Biochemist: This site on a Vibrio DUF6988 family protein mixes greasy helical surface with histidines, serines and charged groups. How does a binder cover the first without stranding the polar atoms? Here is a starting pair.

Target: MTTIEKSFELSKDISKSLEGLTTSSDDKLLFPGLFHSLVIEHHRSIIVLCERQLYSSAASLIRPVFESYVKGLWFAEFAEESDFEKLRNDEFNKEFFKLVNALDKKIIMALKQQKNDIGLI

Minibinder: MLSEEQKEIIRLAEEYLATGDQEVLEELREKIKKLKEKNPNAARKVYFTFAFRNSFELLREVA

Computed backbone of the complex, before any changes:
């Protein structure tokens, strides 16, 4: 089996094992779950596009995958009631790089270097 | 961010992708089901972490 075929099989296996997890109206479970679902949808799209050799289209989804992954983690680990309220009201506007910085100190060092690095301007 | 149990599930997933070993896949299935029973949110976190990593891995060879 190819890596693409194994990835598709594994994605289906894990998805089936996790069926029925959408039972809570609790915002702390609901909102991270929405971003998690986006990661899974984009991942499935990448698999399908790669299977059809549409690699440039698949690559265009990497940024949506990355953004959804970061948001999912941030809302699960750091978000407070005021953040959930802002998201619910379409008023959440925290800069994406701030979400990344909160999740990983190594990423903070890399982002600071990019901002201060003369070669990136 | 991930527990040792969650990291082991990710490792098994990536080992399966590298080897195609059916016993690795069966161990993965068992561990994720046990994690789901204990902590459904932790199991969901593992799944979308795998999806994230696999998305990048599938495209790494194209770049």
């Amino acid at each position: 089996m190819t890596t693409i075929e194994k990835s598709f099989e594994l994605s289906k296996d894990i998805s089936k094992s996790l069926e029925g997890l959408t039972t809570s109206s609790d915002d702390k479970l609901l909102f991270p779950g929405l971003f998690h679902s986006l990661v899974i949808e984009h991942h499935r799209s990448i698999i399908v596009l790669c299977e059809r050799q549409l690699y440039s289209s698949a690559a265009s989804l990497i940024r949506p995958v990355f953004e959804s992954y970061v948001k999912g983690l941030w809302f699960a680990e750091f978000a407070e009631e005021s953040d959930f309220e802002k998201l619910r009201n379409d008023e959440f506007n925290k800069e994406f790089f701030k979400l990344v910085n909160a999740l990983d100190k190594k990423i903070i060092m890399a982002l600071k270097q990019q901002k201060n690095d003369i070669g990136l301007i | 961010m991930l527990s040792e149990e969650q990291k082991e599930i990710i490792r098994l997933a990536e080992e399966y992708l590298a080897t195609g070993d059916q016993e690795v896949l069966e161990e993965l299935r068992e561990k994720i089901k046990k994690l789901k029973e204990k902590n459904p949110n932790a199991a969901r976190k593992v799944y979308f972490t795998f999806a994230f990593r696999n998305s990048f891995e599938l495209l790494r060879e194209v770049a």

Structural biologist: Every structure and outcome here is computed, not measured. We compare each mutant with the reference, the best design so far.

Biochemist: Take F52L. On the binder's third helix, F52 lies against target F66 and Y69.

Structural biologist: Predicted binding is essentially unchanged, so the starting design remains the reference. Leucine keeps those partners and reaches V65, suggesting that an aromatic ring is optional.

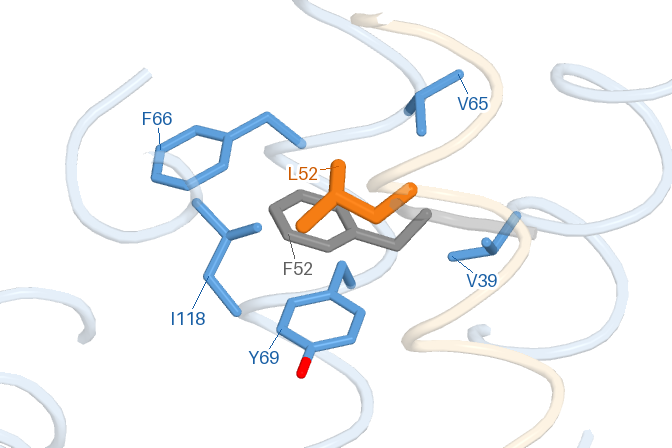
F52L beside target V65, F66 and Y69, with the old side chain gray, the new one orange and target residues blue. In every panel, a dashed line is a polar contact in that particular model; the discussion ignores those that don't recur across predictions.

Biochemist: What about K33L? That second-helix lysine has no consistent target partner.

Structural biologist: The mutant ranks higher and becomes the reference. Leucine rests against target S17, probably adding buried surface where lysine offered little.

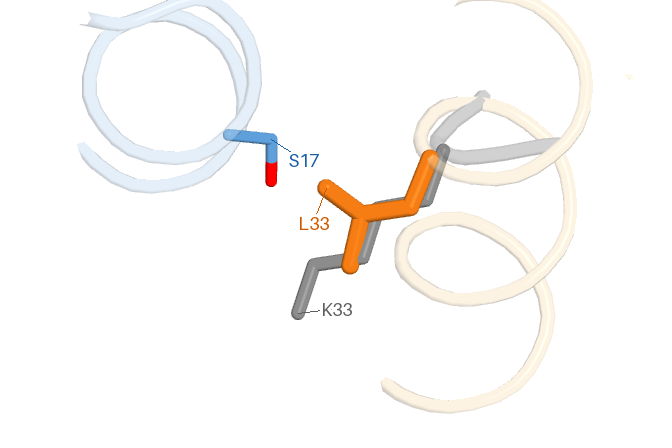
K33L beside target S17.

Biochemist: And L33K+V62A? L33 meets target S17, while V62, ending the third helix, touches I4 and Y55.

Structural biologist: Predicted binding is much weaker. The restored lysine loses S17, and alanine keeps only Y55. The reversal should cost the earlier gain, and the smaller side chain may add to the damage.

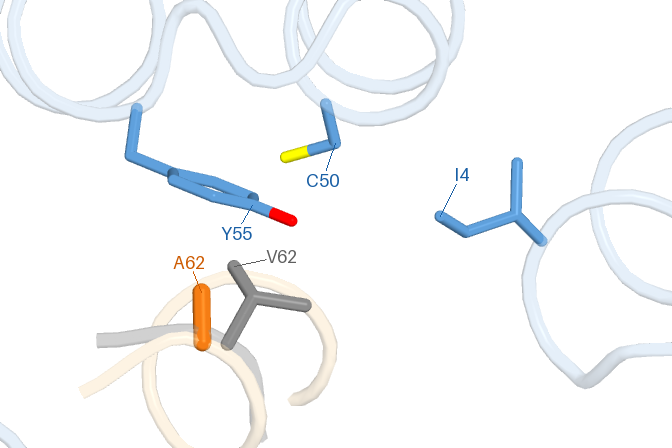
V62A with target I4, C50 and Y55.

Biochemist: How does F52K fare? In the reference, the ring contacts target V65, F66 and Y69.

Structural biologist: It ranks far lower, and no reliable bound arrangement emerges. Since leucine is tolerated, the likely problem is burying a charge in a hydrophobic patch.

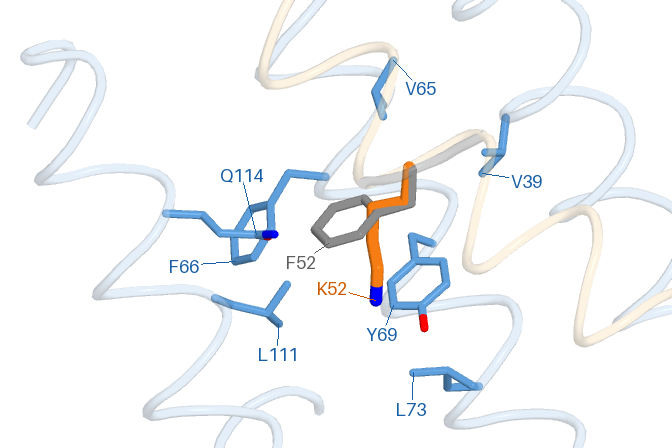
F52K overlaid on the earlier design's pose, near target V65, F66 and Y69.

Biochemist: Next door is A51Q. The alanine sits against target I40 and H43.

Structural biologist: That is predicted to impair binding severely. Glutamine touches the same residues, but binder F50 loses target S11 and H43. The longer side chain may disturb a close fit between helices.

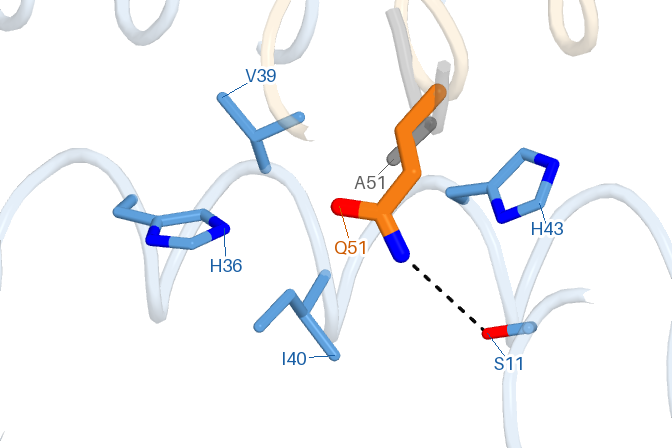
A51Q near target I40 and H43.

Biochemist: Does S55N matter? This third-helix serine only grazes target H43, I46, I62 and V65.

Structural biologist: The mutant ranks far below the reference. Asparagine presses against H43 and I46, perhaps forcing an amide into confined, largely nonpolar surroundings. Closer contact need not be favorable.

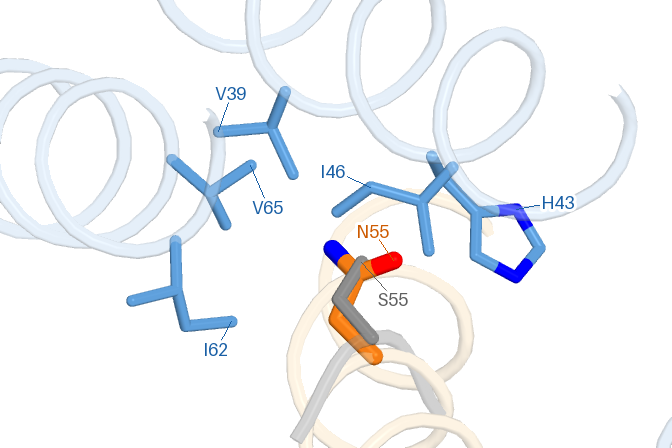
S55N among target H43, I46, I62 and V65.

Biochemist: Consider Y47E, on the same helix. Tyrosine covers target I14, S15, L18 and I40.

Structural biologist: Predicted binding holds about level, and the reference stays. Glutamate keeps the hydrophobic neighbors and hydrogen-bonds to S15 and H36, which may offset losing the ring.

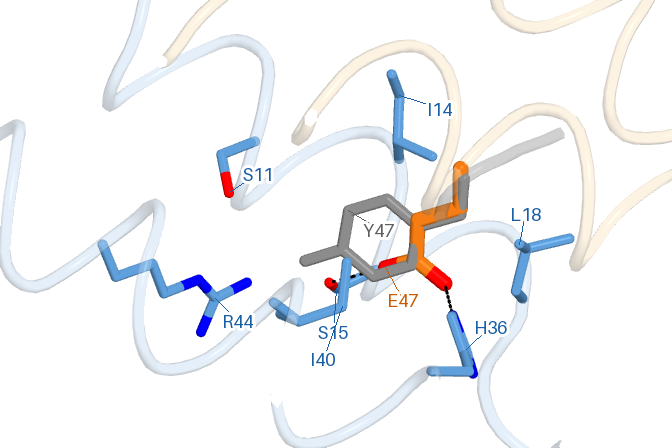
Y47E with target I14, S15, L18, H36 and I40.

Biochemist: What of T49M, where the binder's threonine just brushes target Y69?

Structural biologist: It ranks lower. Methionine also makes only glancing contact with Y69, so its length apparently buys nothing. The contacts do not explain the drop.

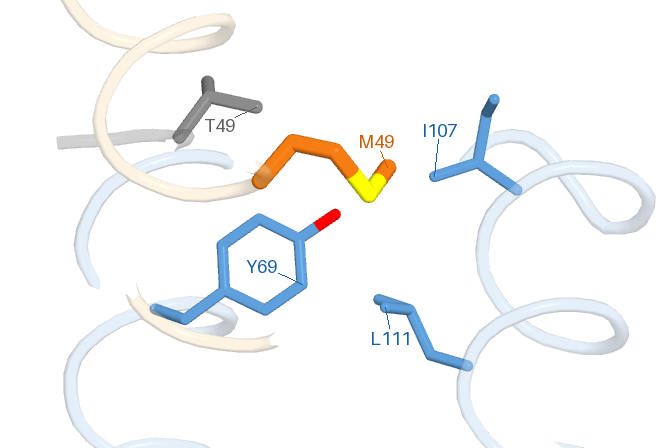
T49M near target Y69.

Biochemist: Suppose the alanine facing target I40 and H43 changes by A51V.

Structural biologist: Predicted binding is far weaker. Valine keeps H43 but trades I40 for V39. With polar glutamine and nonpolar valine both unfavorable, limited room is the likeliest explanation.

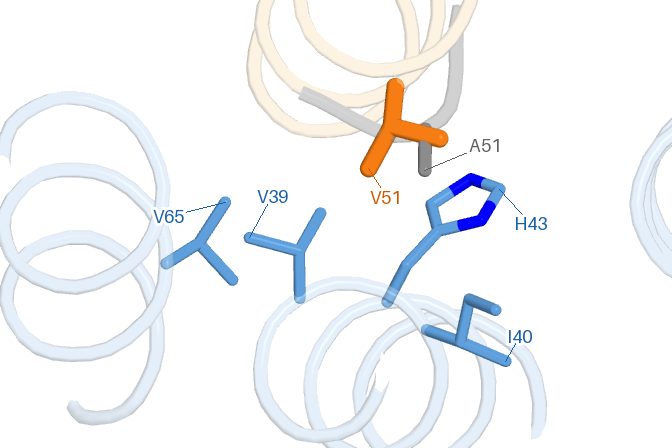
A51V beside target V39, I40 and H43.

Biochemist: Early in the third helix comes P40A+A43K. Proline skims target L21, and alanine skims L18.

Structural biologist: Together they rank much lower. A40 settles on L21 and K43 on L18 and L21, while binder L28 loses target L10 and I14. A charge beside leucines could be costly, but the edits cannot be separated.

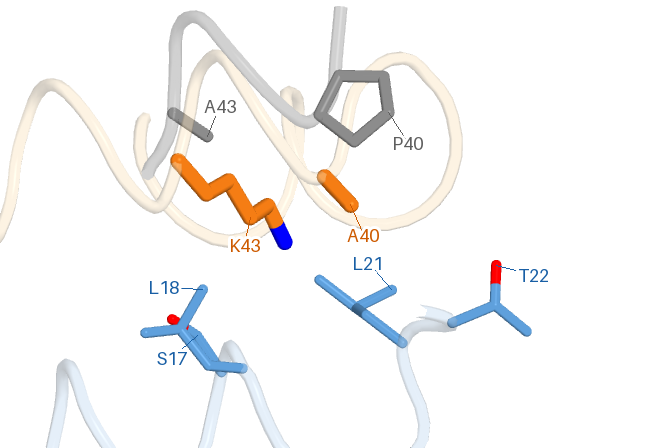
P40A+A43K near target L18 and L21.

Biochemist: Now Y47H, replacing the tyrosine over target I14, S15, L18 and I40.

Structural biologist: It is predicted to improve binding and becomes the reference, with L33 retained. Histidine touches the same residues, so the contacts leave the gain unexplained. A compact polar ring may suit this mixed surface.

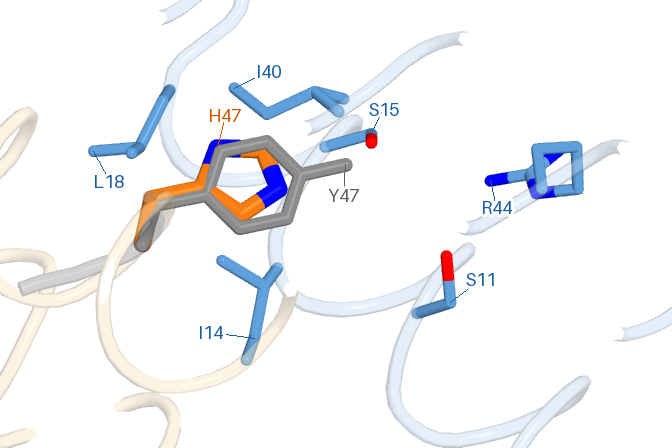
Y47H with target I14, S15, L18 and I40.

Biochemist: And V62L, at the valine touching target I4 and Y55?

Structural biologist: The ranking hardly moves, so valine stays. Leucine keeps Y55 and exchanges I4 for C50, apparently an even trade.

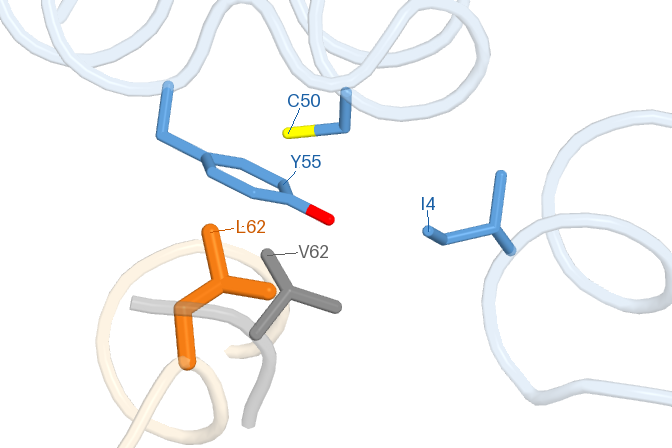
V62L among target I4, C50 and Y55.

Biochemist: Take F48M+F50W, midway along the third helix. F48 contacts target H36, V39, Y69 and L73; F50 contacts L10, I14 and H43.

Structural biologist: Predicted binding is stronger, and both edits join the reference. M48 keeps H36, V39 and Y69, swapping L73 for G72. W50 keeps L10 and H43, gives up I14, and adds S7 and S11. A flexible chain and a broader ring may fit better, though neither can be credited individually.

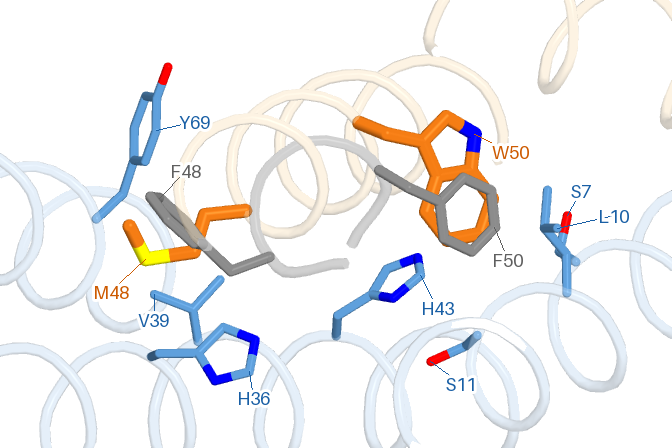
F48M+F50W with target S7, L10, S11, H36, V39, H43 and Y69.

Biochemist: What about M1L+Y16W? Binder M1, in a loop, grazes target I107. First-helix Y16 lies on K6 and L10 and hydrogen-bonds to E9.

Structural biologist: This mutant ranks about equally and is not kept. L1 merely brushes target A110. W16 spreads over target M1, K6, E9 and L10 and hydrogen-bonds to the K6 backbone. The wider coverage may only compensate for losing the bond to E9.

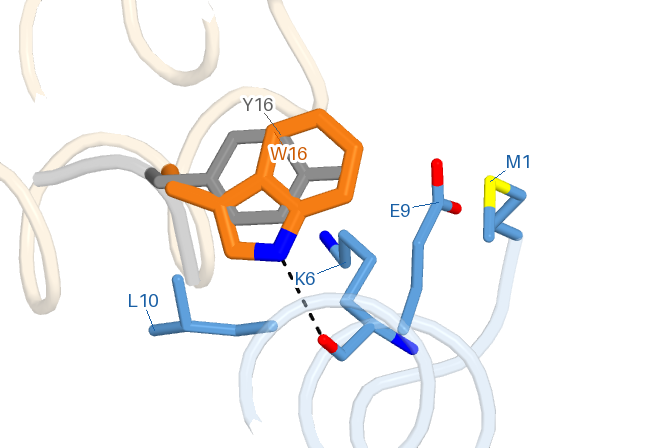
Y16W beside target M1, K6, E9 and L10.

Biochemist: How about V62H? That valine now rests on target Y55.

Structural biologist: Predicted binding is similar, and the reference stands. Histidine lies against Y55 and hydrogen-bonds to it. Near the binder's end, that bond may simply replace one to water.

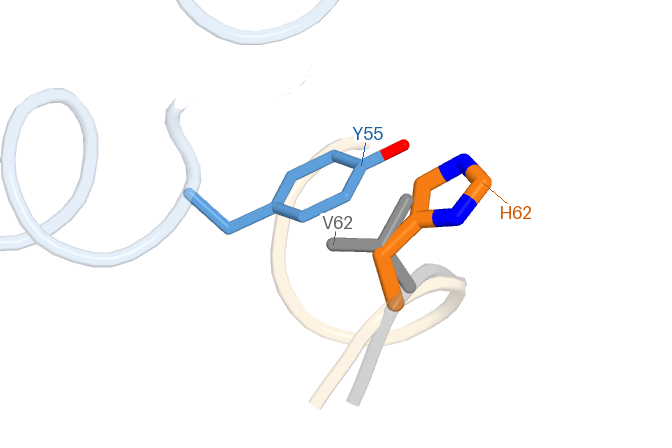
V62H beside target Y55.

Biochemist: And A43V+S55H? A43 lightly touches target L18, and S55 does likewise with H43, I46, I62 and V65.

Structural biologist: The pair ranks lower. V43 meets L18, and H55 meets I46 and V65, while binder Y16 loses target E9 and L10. Crowding would fit the asparagine result, but either edit could be responsible.

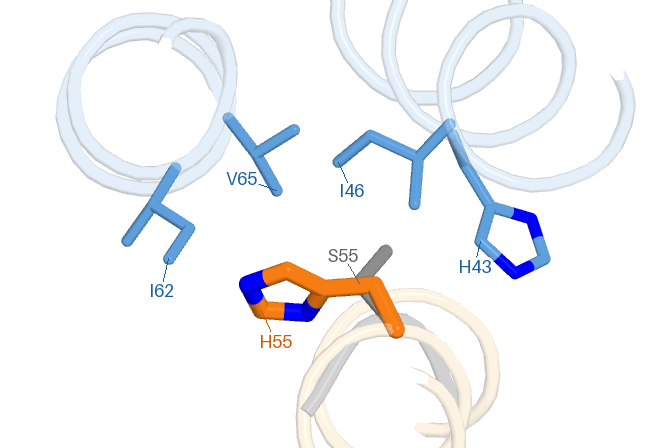
S55H among target H43, I46, I62 and V65.

Biochemist: Which design comes out best overall?

Structural biologist: The one carrying K33L+Y47H+F48M+F50W. It ranks far above the start, with a confidently predicted interface.

Final minibinder: MLSEEQKEIIRLAEEYLATGDQEVLEELREKILKLKEKNPNAARKVHMTWAFRNSFELLREVA

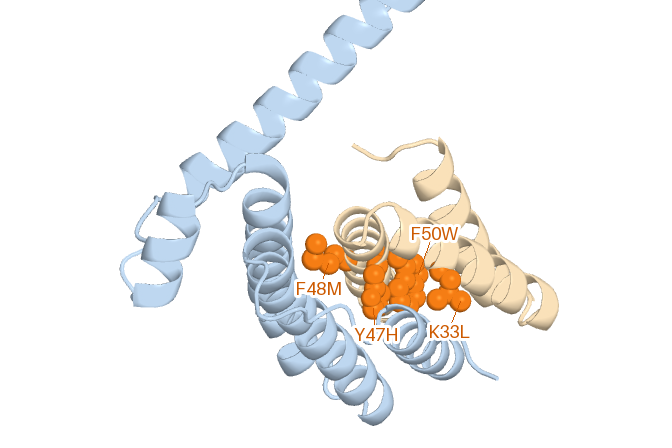
The final complex, with the target pale blue, the binder pale orange and side chains changed from the start as orange spheres.

Biochemist: So what does this target want?

Structural biologist: The predictions favor an interface built on the binder's third helix. Position 52 needs a hydrophobe, phenylalanine or leucine, against target V65, F66 and Y69. Histidine suits 47, where it hydrogen-bonds to target H36 in the final model, and M48 with W50 is favored as a pair. Binder F56, L58 and L59 extend the nonpolar contact, while 62 accepts valine, leucine or histidine against target Y55.

On the second helix, leucine at 33 is preferred to lysine. Unedited polar contacts also persist: binder R29 and K45 form salt bridges with target D13 and E77, and binder N54 hydrogen-bonds to target S7 and H43.

The predictions favor keeping binder A51 and S55 small and retaining T49. They argue against lysine at 52, methionine at 49, and larger side chains at 51 or 55, even where those appear to add contact.